User: The target is a HEPN domain-containing protein, and I have a 64-residue minibinder as the starting design.
Target sequence: MDNSLLDYCNEMASITSSYPDLQNRNIVGRAYYHAFHHAKFHLDSRLDWIQTTTKGGVHMQLYSKLKGYDKEVSSITKLNAEKLYSKLNALKKLRTRADYKLESVITKEIANFSIEESKRISELFIEI
Starting binder: NKKKERVKKKAKKAMFKALKSGKSISKVIRIGLKILKKYLPDMVDLHVDIVLDIVNEVKKELKQ

This is the structural model for those sequences.
């Protein structure tokens, strides 16, 4: 699983932009996608997911599985599933703010948090 | 409700202390989210919004 998208986020964060709010929004979005993609890859490969009847896109399907996690059919603990859900949900909320709430300012500090949290999600899969 | 407000106050106190001691805003946000996860686990969808509001409050209170 490559980390090029997260690496690009770090590179973007070090560049001064004429459009800093837009750049920060872009970083938040890409950091979330990195985290989601890594989580889906590892969970799909580590969990015997029964096909869900949850309607919606792949994001909603992953969150439904994490929220309704049943430890009897999976190799990850409930504590780790809750930790992962909490971190992914925080990044998803920030991505939604970045994409759809244009009146909100996305600061450099928020973009940095998104990068750091995305990295922490990747590191969580080393531990589980 | 009263539990939500007590937990918000607890989070704000810890976040203020962290910011005043020189922690990054990223770390301050993470501290707040950790507290909300521990004491308000059934409100996860609101945690980011609550913490970002607190960040704005504590930054204002530390303004020179």
């Amino acid at each position: 699983m490559d980390n090029s998208l997260l690496d690009y986020c770090n590179e973007m964060a070090s560049i001064t932009s004429s459009y800093p709010d837009l750049q920060n929004r872009n970083i938040v979005g890409r950091a979330y996608y990195h985290a989601f993609h890594h989580a889906k890859f590892h969970l799909d490969s580590r969990l015997d997911w029964i096909q869900t009847t949850t309607k919606g896109g792949v994001h909603m399907q992953l969150y439904s599985k994490l929220k309704g996690y049943d430890k009897e059919v999976s190799s990850i603990t409930k504590l780790n599933a809750e930790k992962l859900y909490s971190k992914l949900n925080a990044l998803k909320k920030l991505r939604t703010r970045a994409d759809y709430k244009l009146e909100s300012v996305i600061t450099k500090e928020i973009a940095n948090f998104s990068i750091e949290e995305s990295k922490r999600i990747s590191e969580l899969f080393i531990e589980i | 409700n009263k539990k939500k407000e007590r937990v918000k106050k607890k989070a704000k106190k810890a976040m203020f202390k962290a910011l005043k001691s020189g922690k990054s805003i990223s770390k301050v946000i993470r501290i707040g989210l950790k507290i909300l996860k521990k004491y308000l686990p059934d409100m996860v969808d609101l945690h980011v919004d609550i913490v970002l509001d607190i960040v704005n409050e504590v930054k204002k209170e530390l303004k020179q």
Every structure and every effect we discuss is computed, a model's prediction scored at the interface, not a measurement.
First swap: the binder's Ile29, on helix 2, packs on the target's Phe113. Is the I29L mutant predicted to be a worse binder than the running best, meaning the best design so far?

Expert: No, it is predicted to bind about the same, so the start remains the running best. Leu29 still packs on Phe113. Leucine and isoleucine are equally greasy and nearly the same size, which probably explains the tie.

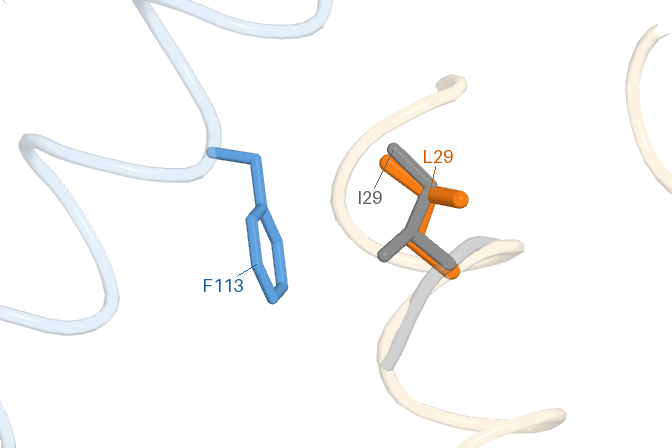
I29L on the binder, with the old side chain in gray, the new one in orange and the target's Phe113 in blue. The close-ups each come from a single predicted structure, whose polar contacts are dashed; the text follows the consensus of the predictions, so the two can differ.

User: Next, three swaps together: R30Q, K37T and L52K. Arg30 forms a salt bridge with the target's Glu116, though it also sits near the like-charged Arg120. Lys37 packs on Ser86, and Leu52, on helix 3, packs on Arg97 and Ile110. True or false: the mutant is predicted to favor binding?

Expert: False; it is predicted to disfavor binding strongly, and none of the three is kept. The model finds no reliable placement for this mutant, so its new contacts can't be read. One likely problem is L52K, which trades a greasy side chain beside Ile110 for a positive charge near Arg97, but the swaps aren't separated.

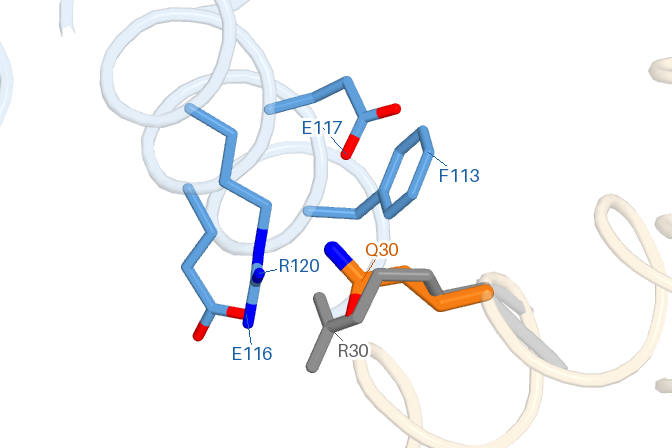
R30Q laid onto the earlier design's pose, with the target's Phe113, Glu116, Glu117 and Arg120.

User: Now I25L, L33Q and D45N. Ile25 packs on the target's Glu109, Leu33 packs on Phe113, and Asp45 hydrogen-bonds to Asn89. Would this mutant lose its grip?

Expert: Yes, its grip is predicted to loosen greatly, and the running best stands. Again the modelled pose is too uncertain to show what the new side chains touch. L33Q may hurt by putting a polar group where leucine meets the aromatic Phe113, though any of the three could be responsible.

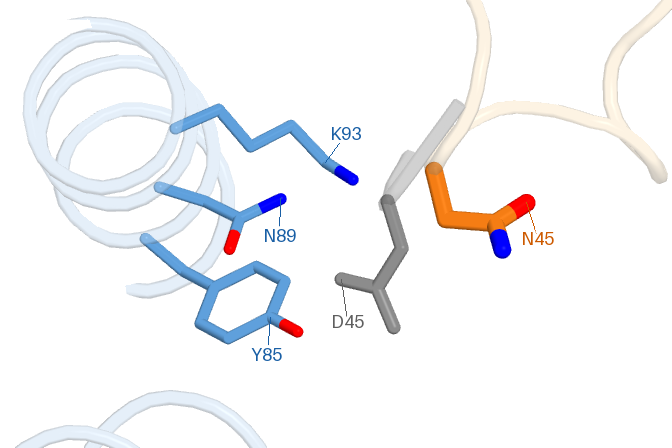
D45N on the binder, with the target's Tyr85, Asn89 and Lys93.

User: Take position 33 alone, then: L33H, where Leu33 packs on Phe113. What is the predicted binding consequence?

Expert: Decline. Leucine stays. His33 still packs on Phe113, and Lys59 even gains a salt bridge with the target's Glu109, but Ser26 stops packing on Phe113 and Lys37 loses Ser86. Histidine is more polar than leucine, so it may be a poorer partner for Phe113 in this setting.

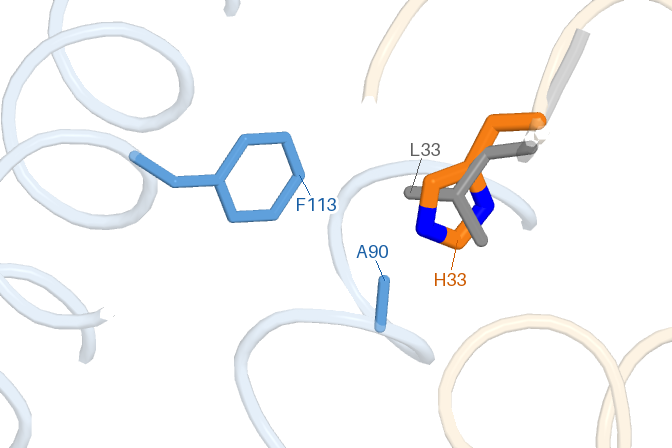
L33H on the binder, with the target's Ala90 and Phe113.

User: Another single swap: I25V. Ile25 packs on Glu109. Would the mutant plausibly outcompete the running best for the target?

Expert: Yes, the prediction is that it plausibly would, and I25V is carried forward. Val25 still packs on Glu109, and Lys59 now forms a salt bridge with that same glutamate. The new bridge may help, but L33H gains it too and fares worse, so the contacts don't fully explain the result.

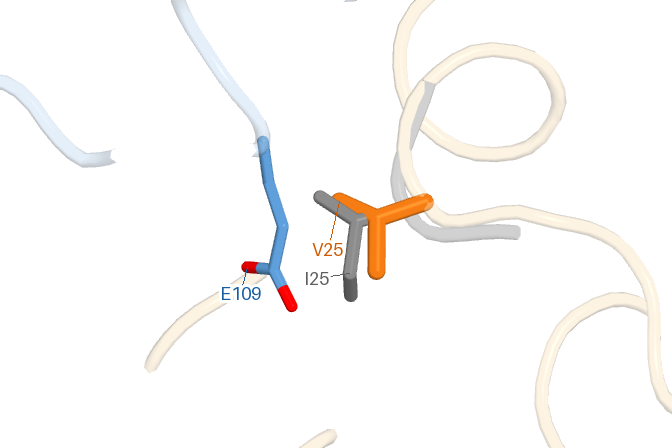
I25V on the binder, with the target's Glu109.

User: On that new running best, what do I29L, V44A and K59R together do to predicted affinity? Ile29 packs on Phe113. Val44, on helix 3, packs on Tyr85 and Asn89 and makes a backbone hydrogen bond to Asn89. Lys59 holds the salt bridge with Glu109.

Expert: They reduce it sharply, by prediction, and none is kept. Leu29 still packs on Phe113, but Ala44 only grazes Asn89, Arg59 has no real hold on Glu109, and Asp45 loses its hydrogen bond to Asn89. Alanine is probably too small to fill valine's place against Tyr85, though the three swaps are tested only as a set.

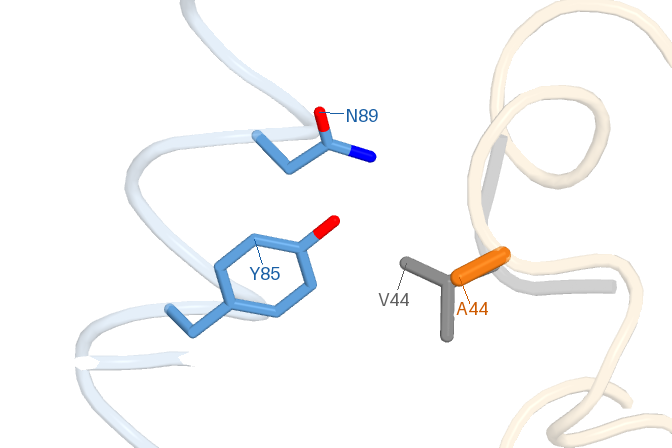
V44A on the binder, with the target's Tyr85 and Asn89.

User: Next come D45P, N56D and K59L. Asp45 hydrogen-bonds to Asn89, Asn56 has no steady contact with the target, and Lys59 bridges to Glu109. Is this predicted to be a worse binder than the running best?

Expert: Yes, it is predicted to bind much worse, and the running best is unchanged. The model can't settle on a pose, so the new contacts are unknown. Proline's side chain can't hydrogen-bond to Asn89 as aspartate's does, which may be part of the loss.

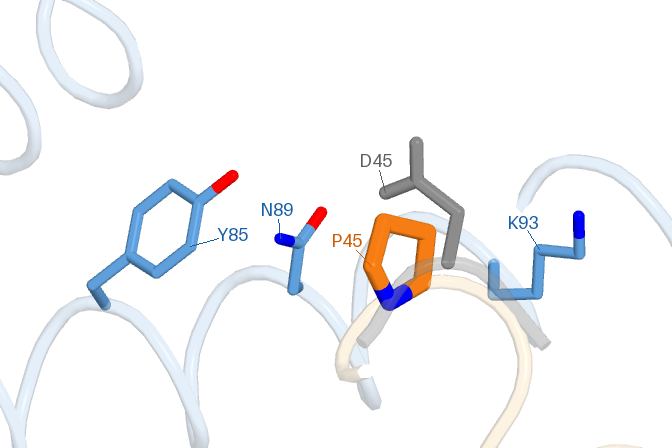
D45P on the binder, with the target's Tyr85, Asn89 and Lys93.

User: True or false: L33I, D45Q and D49Q together are predicted to favor binding? Leu33 packs on Phe113, Asp45 hydrogen-bonds to Asn89, and Asp49 forms a salt bridge with Arg97.

Expert: False; the set is predicted to disfavor binding by a wide margin, and it is dropped. No trustworthy pose emerges here either. Glutamine is polar like aspartate but carries no charge, and that may matter at position 45, which lies near the target's Lys93.

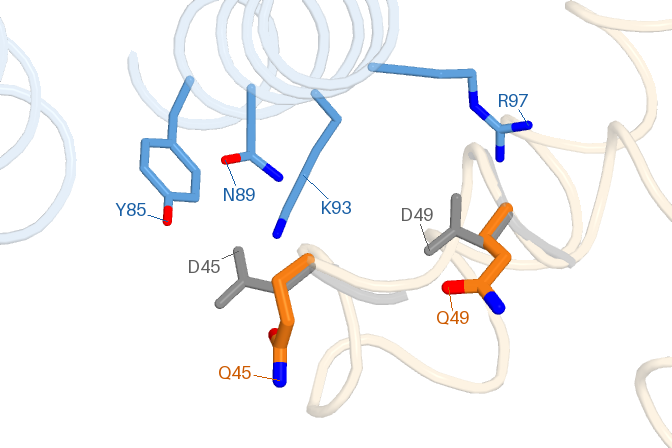
D45Q and D49Q laid onto the earlier design's pose, with the target's Tyr85, Asn89, Lys93 and Arg97.

User: Now K37L, D49S and K59P. Lys37 packs on Ser86, Asp49 bridges to Arg97, and Lys59 bridges to Glu109. Does the mutant lose its grip?

Expert: No, its grip is predicted to stay about the same, so nothing is carried forward. Leu37 still packs on Ser86, Ser49 just brushes Arg97, Pro59 has no steady contact, and Ser26 loses its hydrogen bond to the backbone of Phe113. With both salt bridges gone and no net penalty, those bridges may add little, or another swap in the set may compensate.

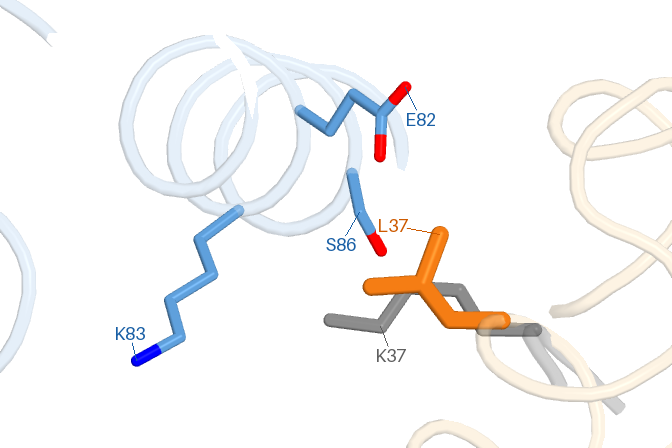
K37L on the binder, with the target's Glu82, Lys83 and Ser86.

User: Try K34E, K37Q and D49E. Lys34, on helix 2, has no steady contact, Lys37 packs on Ser86, and Asp49 bridges to Arg97. A verdict on the predicted consequence?

Expert: Improvement. All three swaps join the running best. Gln37 keeps its packing on Ser86 and adds a hydrogen bond to it. Glu34 and Glu49 have no steady contact, and several older contacts disappear, including Arg30's bridge to Glu116. The contact changes therefore explain the gain only in part; Gln37's polar match with Ser86 is the clearest candidate.

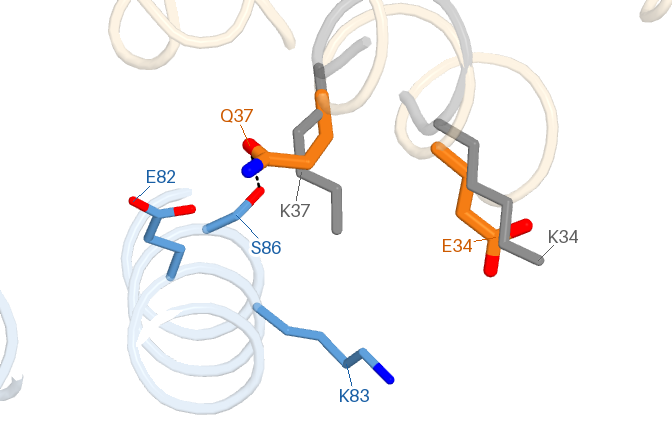
K37Q and K34E on the binder, with the target's Glu82, Lys83 and Ser86.

User: On top of that, I29L, L33H and K63A. Ile29 and Leu33 both pack on Phe113, while Lys63, on helix 3, has no steady contact. Would this mutant plausibly outcompete the running best?

Expert: Yes, by prediction it plausibly would, and all three swaps are kept. Leu29 still packs on Phe113, His33 now hydrogen-bonds to Ser86, and Ser26 regains its hydrogen bond to the backbone of Phe113. Ala63 touches nothing steadily. L33H does worse alone on the start, so histidine's value probably depends on its surroundings, here including a polar link to Ser86.

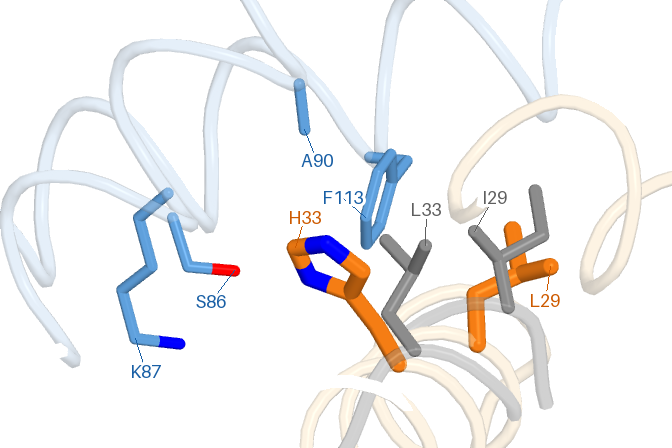
L33H and I29L on the binder, with the target's Ser86, Lys87, Ala90 and Phe113.

User: What do L29I, H33A and V48T do to predicted affinity? Leu29 packs on Phe113, His33 hydrogen-bonds to Ser86, and Val48, on helix 3, packs on Ala90, Lys93 and Leu94.

Expert: They reduce it severely, according to the model, and all three are rejected. Ile29 still packs on Phe113, Ala33 touches nothing steadily, and Thr48 keeps Lys93 and Leu94 but loses Ala90. Asp45 gains a hydrogen bond to Tyr85, evidently not enough. Alanine can't replace histidine's polar contact with Ser86, a likely part of the cost.

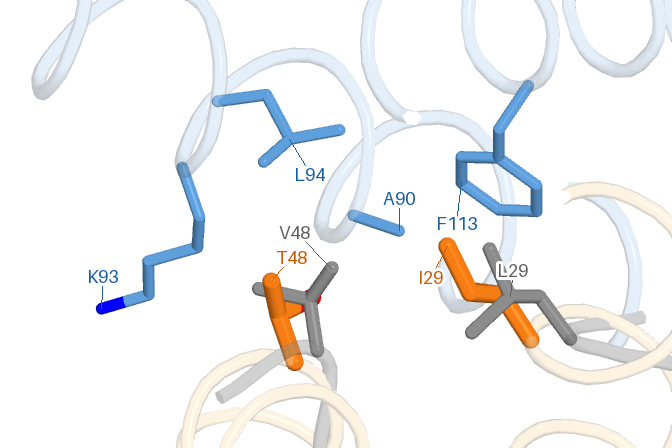
V48T and L29I on the binder, with the target's Ala90, Lys93, Leu94 and Phe113.

User: And V25L, Q37K and V44K? Val25 packs on Glu109, Gln37 packs on Lys83 and Ser86, and Val44 packs on Tyr85, Ser86 and Asn89. Is this mutant predicted to bind worse than the running best?

Expert: Yes, far worse, by prediction, and the running best holds. The pose is too unsure to give new contacts. V44K probably hurts, since a charged lysine suits the spot beside Tyr85 less well than a greasy valine, but its share can't be isolated.

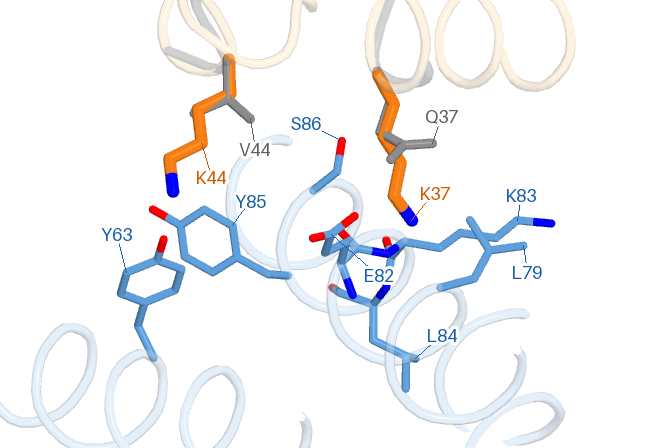
V44K and Q37K laid onto the earlier design's pose, near the target's Lys83, Tyr85 and Ser86.

User: True or false: S26A, V44P and D45L are predicted to favor binding? Ser26 hydrogen-bonds to the backbone of Phe113 and packs on Glu116. Val44 packs on Tyr85, Ser86 and Asn89. Asp45 hydrogen-bonds to Asn89 and packs on Lys93.

Expert: False; they are predicted to disfavor it, and none is adopted. Ala26 packs on Asn112 and Phe113, Pro44 keeps only Tyr85, and Leu45 packs on Asn89 with a backbone hydrogen bond to Lys93. His33 also loses Ser86. The likely cost is polar: neither alanine nor leucine has a side chain that can hydrogen-bond.

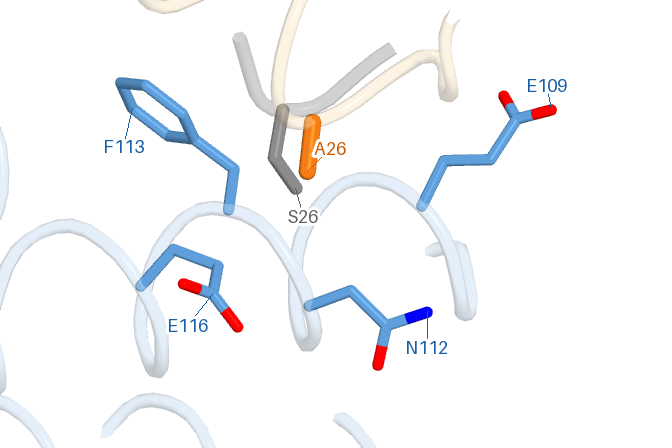
S26A on the binder, with the target's Glu109, Asn112, Phe113 and Glu116.

User: Next, E34D, V48F and L52V. In the running best's current model, Glu34 forms salt bridges with Lys83 and Lys87. Val48 packs on Ala90, Lys93 and Leu94, and Leu52 packs on Ile110. Does the grip loosen?

Expert: Yes, it is predicted to loosen badly, and the original residues stay. Asp34 keeps Lys87 but loses Lys83 and sits near the like-charged Glu117. Phe48 packs on Ala90, Leu94 and Phe113, while Val52 has no steady contact. Aspartate and valine are shorter than the residues they replace, so lost reach is a reasonable guess.

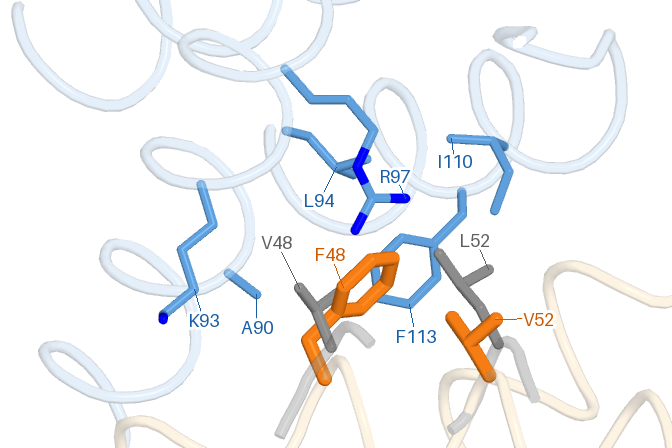
V48F and L52V on the binder, with the target's Ala90, Lys93, Leu94, Arg97, Ile110 and Phe113.

User: What about S26L, E34Q and L52F? Ser26 hydrogen-bonds to the backbone of Phe113, Glu34 bridges to Lys83 and Lys87, and Leu52 packs on Ile110. A verdict on the prediction?

Expert: Decline, and a large one, so the set is discarded. Leu26 packs on Phe113 and Glu116, and Phe52 packs on Glu109, Ile110 and Phe113, yet Gln34 has no steady contact and Arg30 loses several of its own. The added greasy contact apparently doesn't repay the lost polar and charged ones.

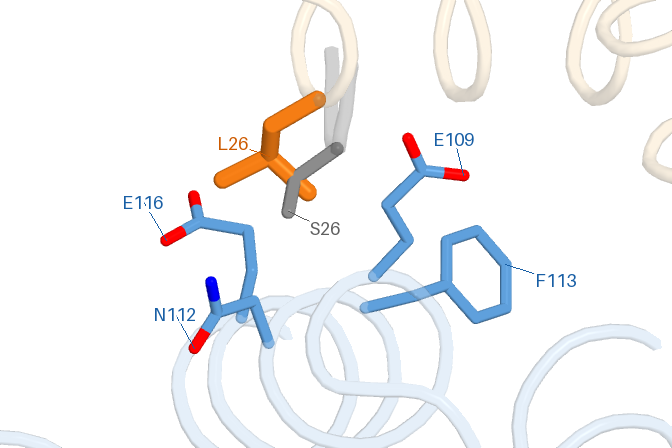
S26L on the binder, with the target's Glu109, Asn112, Phe113 and Glu116.

User: Then E34R, L52M and K59E. Glu34 bridges to Lys83 and Lys87, Leu52 packs on Ile110, and Lys59 bridges to Glu109. Would this mutant plausibly outcompete the running best?

Expert: No, by prediction it would plausibly lose by a wide margin, and the running best is unchanged. The model gives no dependable pose. Both charge reversals would put like charges together, Arg34 near two lysines and Glu59 near Glu109, which is a likely source of trouble.

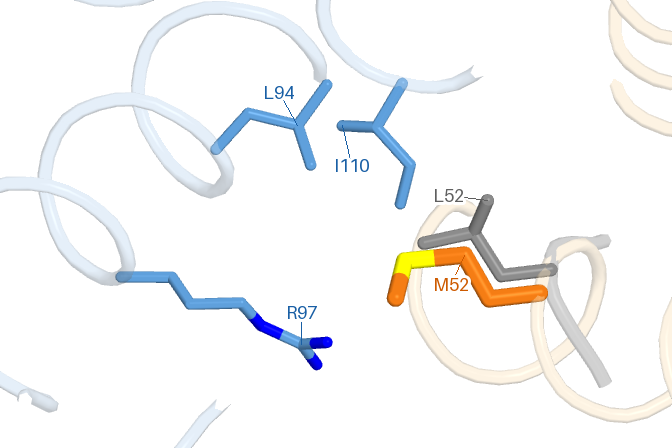
L52M on the binder, with the target's Leu94, Arg97 and Ile110.

User: Which design is the overall best, then?

Expert: The one carrying I25V, K34E, K37Q, D49E, I29L, L33H and K63A. It is predicted to bind far better than the start, with a confidently modelled interface.
Final binder: NKKKERVKKKAKKAMFKALKSGKSVSKVLRIGHEILQKYLPDMVDLHVEIVLDIVNEVKKELAQ

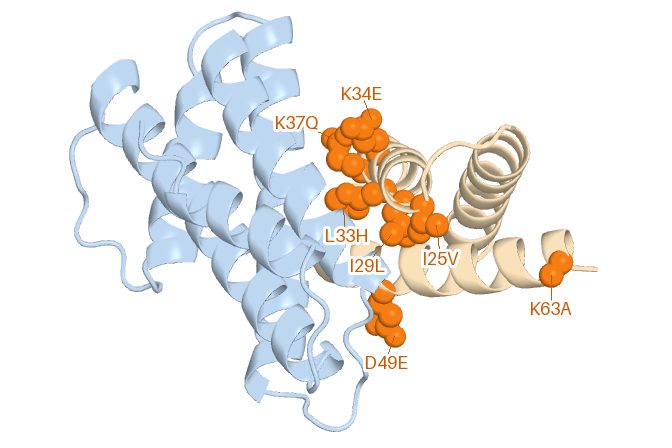
The whole final complex, with the target in pale blue, the binder in pale orange and the side chains that differ from the start as orange spheres.

User: So what does this target want from a binder?

Expert: The predictions favor two binder helices lying against the target's helical residues 82 to 97 and 109 to 120, with greasy and polar contacts interleaved.

On helix 2, they favor valine at 25 against Glu109, the one improvement seen from a single swap. Position 29 wants a greasy side chain against Phe113, and leucine or isoleucine seems to serve. Serine suits 26, where it reaches the backbone of Phe113. Glutamate at 34 faces Lys83 and Lys87, and glutamine at 37 and histidine at 33 suit the area around Ser86, though those three gains come from grouped swaps, and histidine does worse alone on the start.

On helix 3, they favor keeping valine at 44 and 48, aspartate at 45 and leucine at 52. Every replacement tried there falls in a losing set, but always alongside other swaps, so the blame is shared. The salt bridges from 49 to Arg97 and from 59 to Glu109 look less essential, since a set that loses both holds even.

What to avoid, on these predictions, is charge in the greasy spots at 44 and 52, positive charge at 34 beside the lysines, negative charge at 59 beside Glu109, and extra grease bought with polar contacts. Whether any of these designs really binds is still unknown.